# Antibody Fv variants against a Spirosoma ACT domain-containing protein

The target, an ACT domain-containing protein from Spirosoma: MNVNTNAIDWYQVSYAITGFDRPSFVRDIAEVIPQDDTCQLTQLCFEADGVRASGWLTVRVQQKQGFITIDNRLRAVRGIVSVKADQSQFANS

The starting Fv, numbered sequentially along each chain: VH: EVQLVESGGGLVQPGRSLRLSCTASGFTFSKFLMDWVRQAPGKGLEWVAEIETKKNGGHTEYAESVKGRFTISRDDSKSIVYLQMNSLRTEDTALYYCTRFNLSYRDGVLIAALDVWGKGTTVTVSS VL: DIQMTQSPSSVSASVGDRVTITCRASQSVVGEVNWYQQKPGKAPKLLIYKASNLHSGVPSRFSGSGSGTDFTLTISSLQPEDFASYFCQQSLEDPLTFGGGTKVEME

Nothing here is measured: every structure and every effect on binding is a computed prediction.

## CDR-H2 and the target's Asp9 to Tyr11

The binder carrying H:N56H is predicted to outperform the starting design. (H: and L: mark the binder's heavy and light chains; target residues have no prefix.) H:Asn56 hydrogen-bonds to the backbone of Asp9 and rests against Tyr11. Histidine gives up that bond but lies against Asp9, Trp10 and Tyr11, while L:Glu32 loses its packing with Asn72. A flat ring probably covers this aromatic stretch better than a small amide does. The variant becomes the incumbent, the best design so far and the base for further edits.

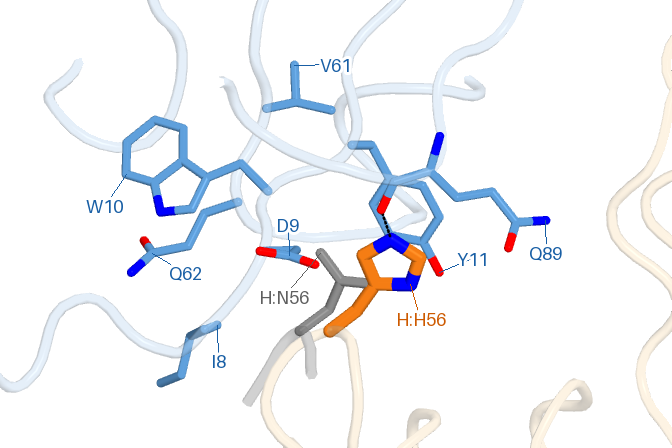
H:N56H beside Asp9, Trp10 and Tyr11, with the old side chain in gray, the new one in orange and target residues in blue. Dashes in these pictures mark polar contacts in a single prediction; some don't hold up in repeat predictions, and the text doesn't count them.

## Around the target's Lys64 and Gln65

H:L33Q/L:S91H may render the binder far less potent than the incumbent, according to the prediction. In CDR-H1, H:Leu33 leans on Lys64, and glutamine replaces that packing with a hydrogen bond. In CDR-L3, L:Ser91 grazes Gln65 and Ile68, and histidine grazes only Ile68. Elsewhere, H:Leu103 and H:Ala112 come away from Ile68, and H:Glu52 stops packing with Tyr11. One hydrogen bond seems poor compensation for so much lost packing, though neither edit can be blamed alone. Both are dropped.

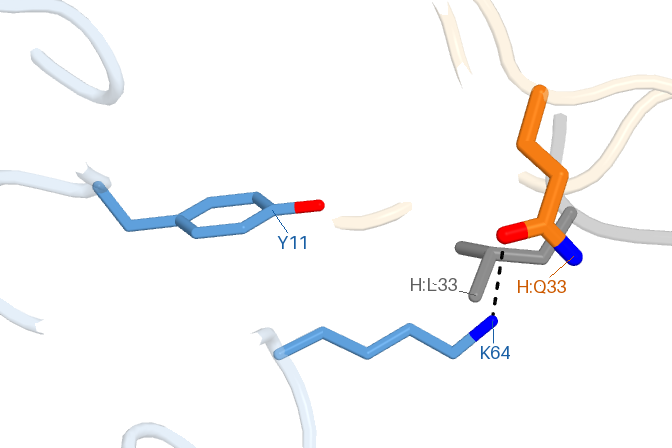
H:L33Q with the target's Tyr11 and Lys64.

When L:E93P/L:D94L is introduced, the modelled complex is tighter. L:Asp94 in CDR-L3 makes a salt bridge with Lys64 and both hydrogen-bonds to and touches Gln65; leucine keeps only the packing with Gln65. L:Pro93, like the glutamate before it, hardly reaches Gln65. The heavy chain gains contacts with Phe90, Ala91 and Asn92 while CDR-H2 lets go of Asp9. The lost salt bridge appears dispensable, perhaps because H:Glu50 also pairs with Lys64. The two edits share the credit and enter the incumbent together.

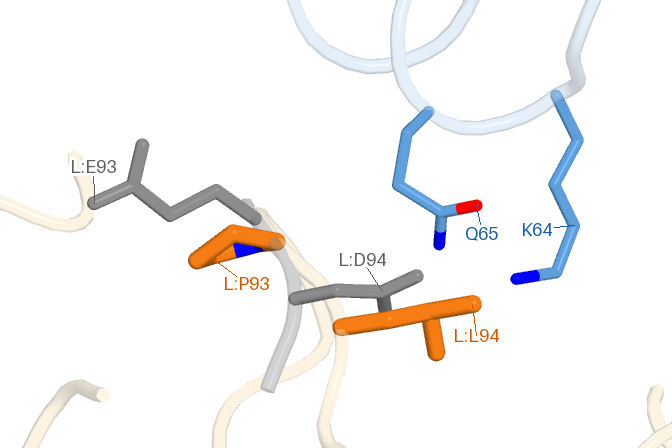
L:E93P/L:D94L with the target's Lys64 and Gln65.

With L:L94Y in place, the binder is expected to bind about as well as the incumbent. Tyrosine lies against Gln65 as leucine does and adds hydrogen bonds to Lys64 and Gln65, while H:Glu61 gains one to Gln63. Such bonds may only repay the cost of taking polar groups out of water. L:Leu94 stays.

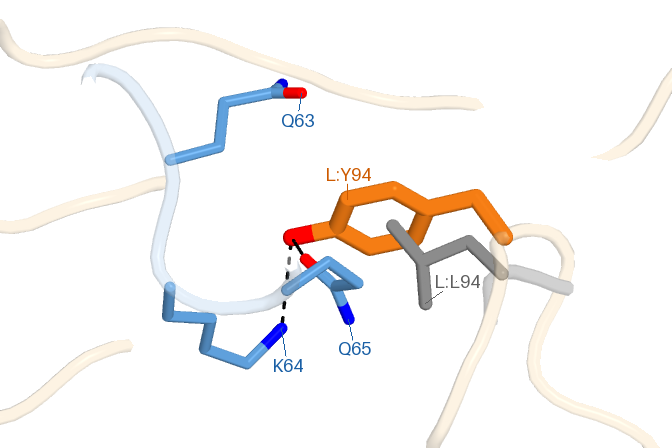
L:L94Y with the target's Gln63, Lys64 and Gln65.

## CDR-L2 and the target's Asp71

For L:K50P, the predicted call is greatly weakened binding. L:Lys50 forms a salt bridge with Asp71, although it also sits near the positive Arg75. Proline makes no lasting contact, and the binder shifts on the target, regaining Asp9 but losing contacts with Ile68, Phe90 and Asn92. Losing the charge pair is a likely cause, and proline's constrained backbone may add to the damage. The lysine is kept.

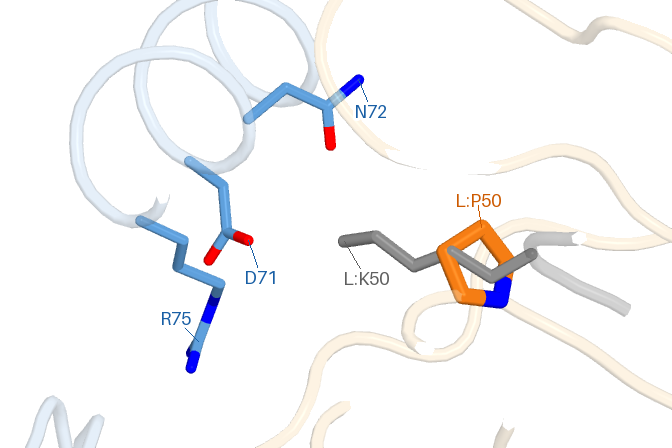
L:K50P with the target's Asp71, Asn72 and Arg75.

## The heavy-chain loops around Tyr11 and Phe67

The binder carrying H:L33F/H:G108D is predicted to underperform the incumbent. H:Phe33 keeps leucine's contact with Lys64 and also reaches Tyr11, which H:Leu103 no longer touches. In CDR-H3, H:Asp108 retains glycine's backbone hydrogen bond to Arg75 and adds a salt bridge with Lys84. The ring may displace a useful neighbor, or the new charge may be costly to desolvate; this pair cannot separate the two. Neither edit is kept.

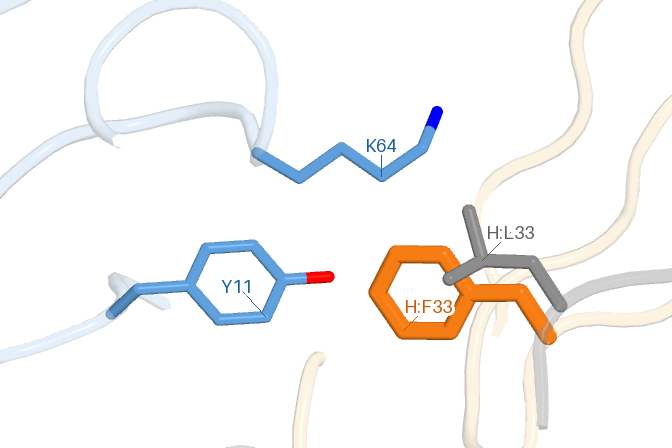
H:L33F with the target's Tyr11 and Lys64.

H:L103S is predicted to render the binder far less potent. From CDR-H3, H:Leu103 nestles among Tyr11, Lys64, Phe67, Ile68 and Phe90, whereas serine reaches only Phe67. Other contacts with Asp71, Ala91 and Asn92 also go, and new ones between H:Lys55 and Asp9 do not make up the loss. A small polar side chain probably leaves this largely hydrophobic site underfilled. The incumbent stands.

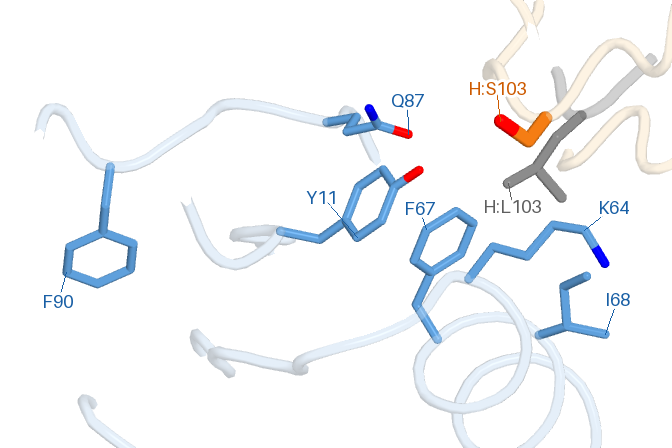
H:L103S among the target's Tyr11, Lys64, Phe67, Ile68 and Phe90.

When H:L33F/L:G31S is introduced, the computed complex is weaker. In CDR-L1, L:Gly31 has no stable contact, and serine merely brushes Asn72. H:Phe33 again adds Tyr11 to its contact with Lys64, and this time both H:Leu103 and H:Glu52 lose their packing with Tyr11. The repeated pattern suggests that phenylalanine crowds its neighbors, though it is not tested alone. The pair is set aside.

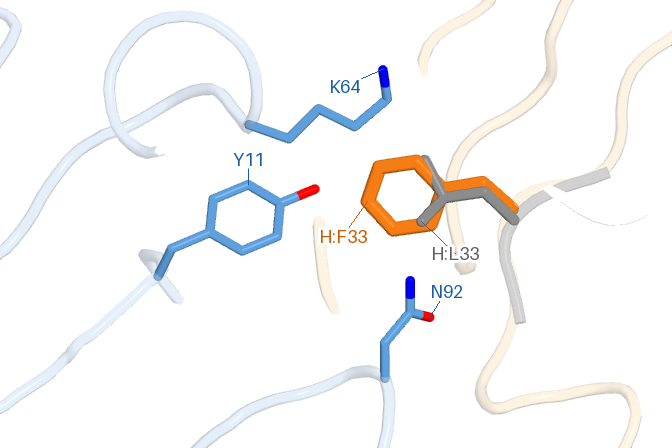
H:L33F with the target's Tyr11, Lys64 and Asn92.

With H:Y105W/L:S91L in place, the binder is expected to bind worse. H:Tyr105 in CDR-H3 lies against Phe67, Asp71, Ala85, Gln87 and Phe90 and hydrogen-bonds to Asp71. Tryptophan keeps the packing and extends it to Tyr15, but loses that bond, and the bond from H:Ser104 to Asn92 goes too. L:Leu91, like serine, only skims Ile68. The tyrosine hydroxyl may matter more than extra ring surface, although the light-chain edit could contribute. Neither edit is carried forward.

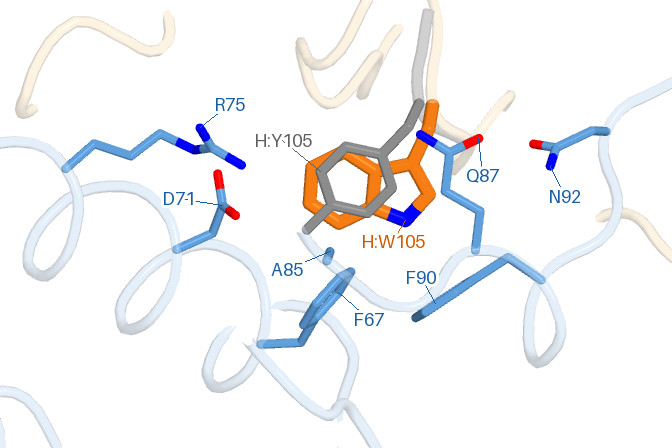
H:Y105W with the target's Phe67, Asp71, Ala85, Gln87 and Phe90.

For H:L33F/H:H56N, the prediction is much weaker binding than the incumbent's. H:Phe33 once more touches Lys64 and Tyr11 while H:Leu103 loses Tyr11. The restored H:Asn56 contacts Tyr11, just as histidine does in the incumbent, so the contacts do not explain why this drop exceeds those of the other H:Phe33 variants. It does agree with histidine's earlier advantage as a single edit. The incumbent is unchanged.

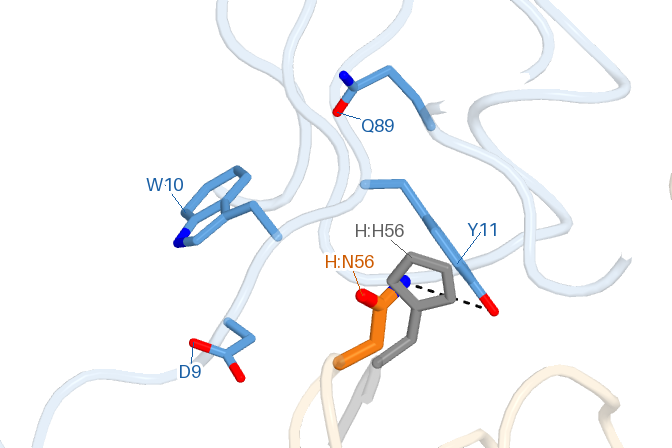
H:H56N beside the target's Asp9, Trp10 and Tyr11.

## Along the target helix from Lys64 to Arg75

The binder carrying L:K50G falls short of the incumbent in predicted binding. Glycine has no lasting contact to replace the salt bridge with Asp71. L:Gly31 gains a backbone hydrogen bond to Asn72, while H:Ser104 loses its bond to Asn92. Since flexible glycine and rigid proline both do worse than lysine, the missing charge pair is the likeliest shared cause. L:Lys50 remains.

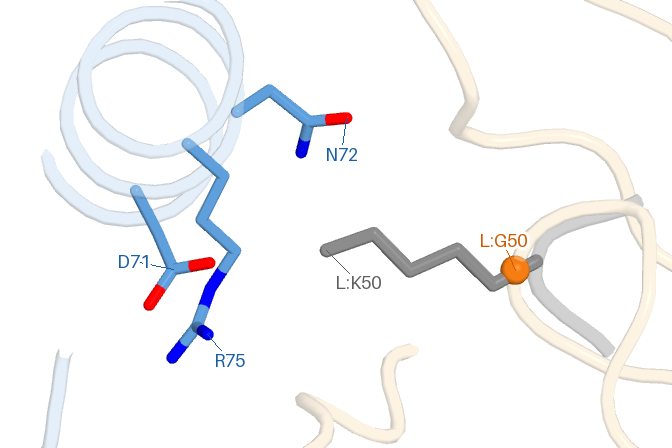
L:K50G with the target's Asp71, Asn72 and Arg75.

H:F32Y/H:L103Y may leave the binder far less potent, as modelled. In CDR-H1, H:Phe32 rests on Ala91, whereas tyrosine only brushes Asn92. H:Tyr103 keeps leucine's contacts with Tyr11, Lys64 and Ile68 but loses Phe67 and Phe90. Taken with the serine variant, this suggests a site suited to leucine's size and shape, though H:F32Y may bear part of the cost. Both edits are discarded.

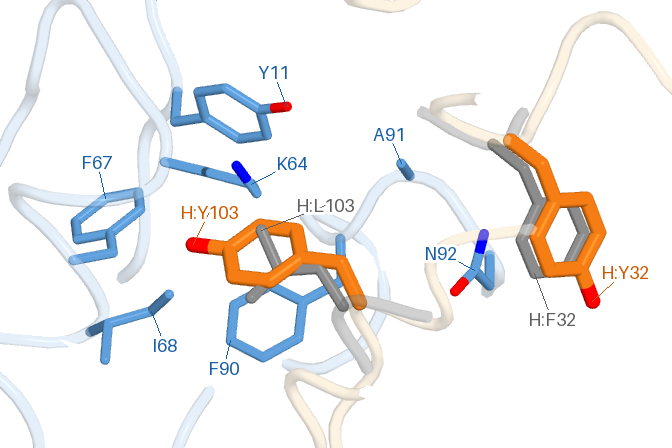
H:F32Y/H:L103Y with the target's Tyr11, Lys64, Phe67, Ile68, Phe90, Ala91 and Asn92.

When L:V30I/L:S91Y is introduced, the predicted complex is weaker. L:Val30 in CDR-L1 sits against Asn72, which isoleucine scarcely reaches despite being larger. L:Tyr91 makes firmer contact with Ile68 than serine does, and L:Leu92 meets Gln65, but the salt bridge between L:Lys50 and Asp71 is lost. Added bulk at either position may nudge the light chain out of register. The incumbent holds.

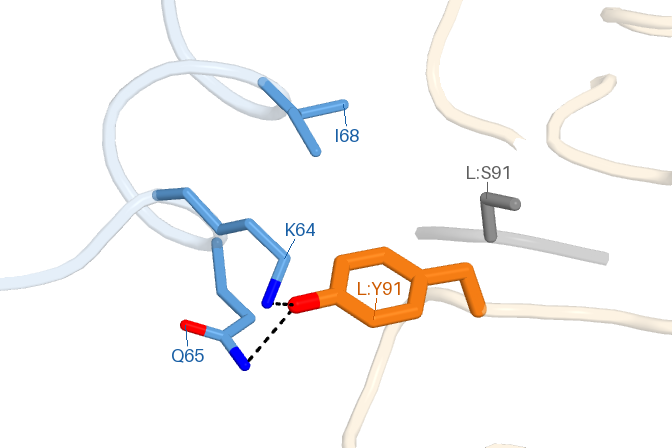
L:S91Y with the target's Lys64, Gln65 and Ile68.

## CDR-H3, CDR-L3 and CDR-H2 across the site

With H:G108N/L:P93E in place, the binder is expected to bind better than the incumbent. H:Asn108 keeps the backbone hydrogen bond to Arg75 and adds bonds to the backbone of Val83 and Ala85, in a target strand. An amide can both donate and accept hydrogen bonds, which suits an exposed backbone. L:Glu93, the starting residue, grazes Gln65 as proline does, while the backbones of L:Ser91 and L:Leu92 now bond to Gln65. H:His56 regains Asp9, and H:Leu103 loses Phe90. Either edit could account for the gain, and both pass into the new incumbent.

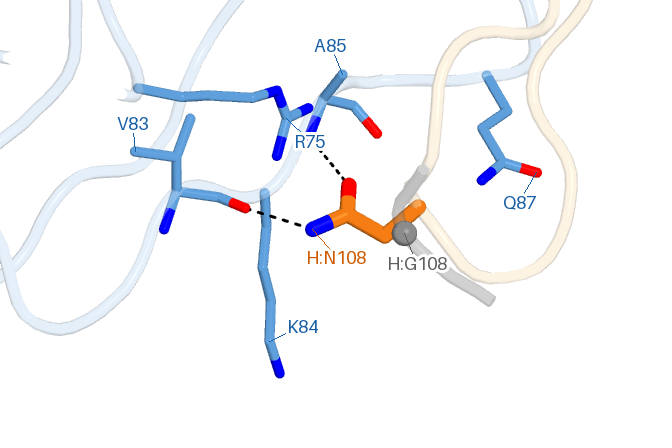
H:G108N with the target's Arg75, Val83, Lys84 and Ala85.

For H:L110K, the computed call is greatly weakened binding. H:Leu110 in CDR-H3 lies against Phe67, Ile68 and Asp71, and lysine touches the same residues without forming a salt bridge to Asp71. Elsewhere, contacts with Ala91 and Asn72 appear while others with Asp9, Thr69 and Ala85 vanish. These exchanges do not clearly explain so large a drop; a plausible cause is a charge partly buried against hydrophobic side chains. The leucine stays.

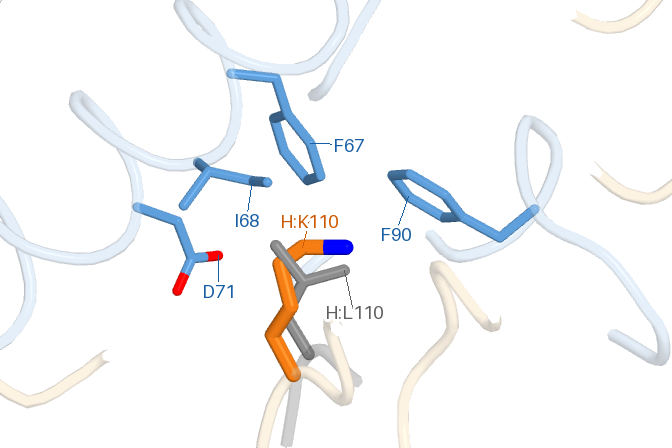
H:L110K with the target's Phe67, Ile68 and Asp71.

The binder carrying H:H56L/L:S91F is predicted to underperform the incumbent by a wide margin. H:Leu56 still covers Asp9, Trp10 and Tyr11 but lacks histidine's hydrogen bond to Tyr11. L:Phe91 presses on Ile68 and loses the backbone bond that serine makes to Gln65, while L:Leu92 leaves Thr69. Both edits give up a hydrogen bond as they bring in a nonpolar side chain, and either may be responsible. Neither is retained.

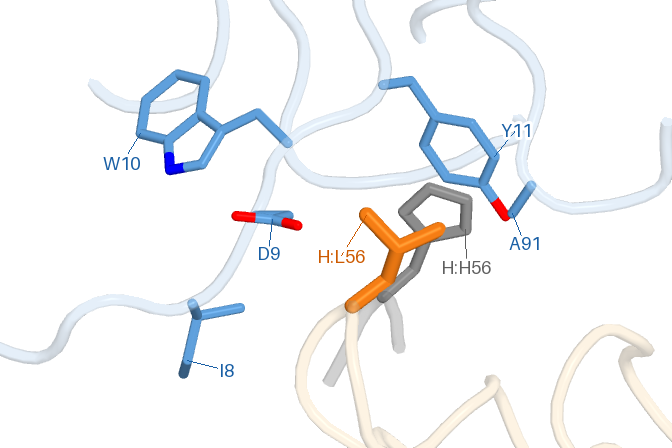
H:H56L beside the target's Asp9, Trp10 and Tyr11.

## The whole interface

The best design overall carries H:N56H/H:G108N/L:D94L. Its predicted binding is far better than the starting design's, and its interface is modelled with confidence.

Its sequence: VH: EVQLVESGGGLVQPGRSLRLSCTASGFTFSKFLMDWVRQAPGKGLEWVAEIETKKHGGHTEYAESVKGRFTISRDDSKSIVYLQMNSLRTEDTALYYCTRFNLSYRDNVLIAALDVWGKGTTVTVSS VL: DIQMTQSPSSVSASVGDRVTITCRASQSVVGEVNWYQQKPGKAPKLLIYKASNLHSGVPSRFSGSGSGTDFTLTISSLQPEDFASYFCQQSLELPLTFGGGTKVEME

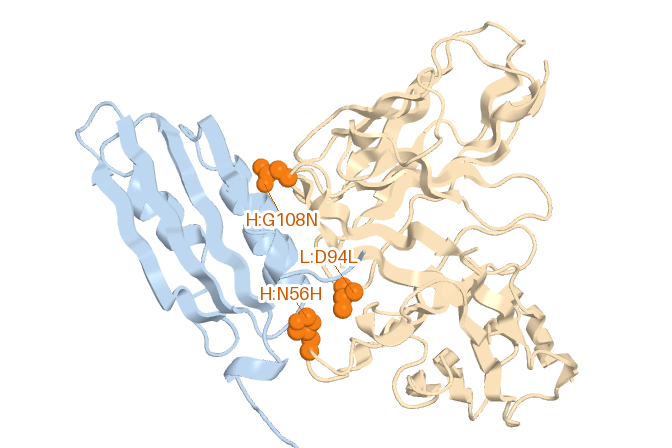
The whole final complex, with the target in pale blue, the binder in pale orange and the side chains that differ from the start as orange spheres.

The predictions favor a hydrophobic center against Phe67 and Ile68, supplied by H:Leu103 and H:Leu110, with a positive charge from L:Lys50 facing Asp71 and the polar ring of H:His56 over Asp9 to Tyr11. Single edits support each of these choices.

Paired edits give less certain support to H:Leu33 against Lys64, H:Tyr105 bonding to Asp71, the neutral amide of H:Asn108 beside the Val83 to Ala85 backbone, and a small residue such as L:Ser91 near Gln65. L:Leu94 and L:Tyr94 serve about equally well.

The predictions disfavor shrinking H:Leu103 to a small polar residue, putting a positive charge in place of H:Leu110, and removing L:Lys50. Variants that enlarge H:Leu33, H:Leu103, H:Tyr105 or L:Ser91 also fare worse, always alongside another edit. Against this target, a new contact seems to be worth little if it disturbs the central packing or the polar partners of Asp71.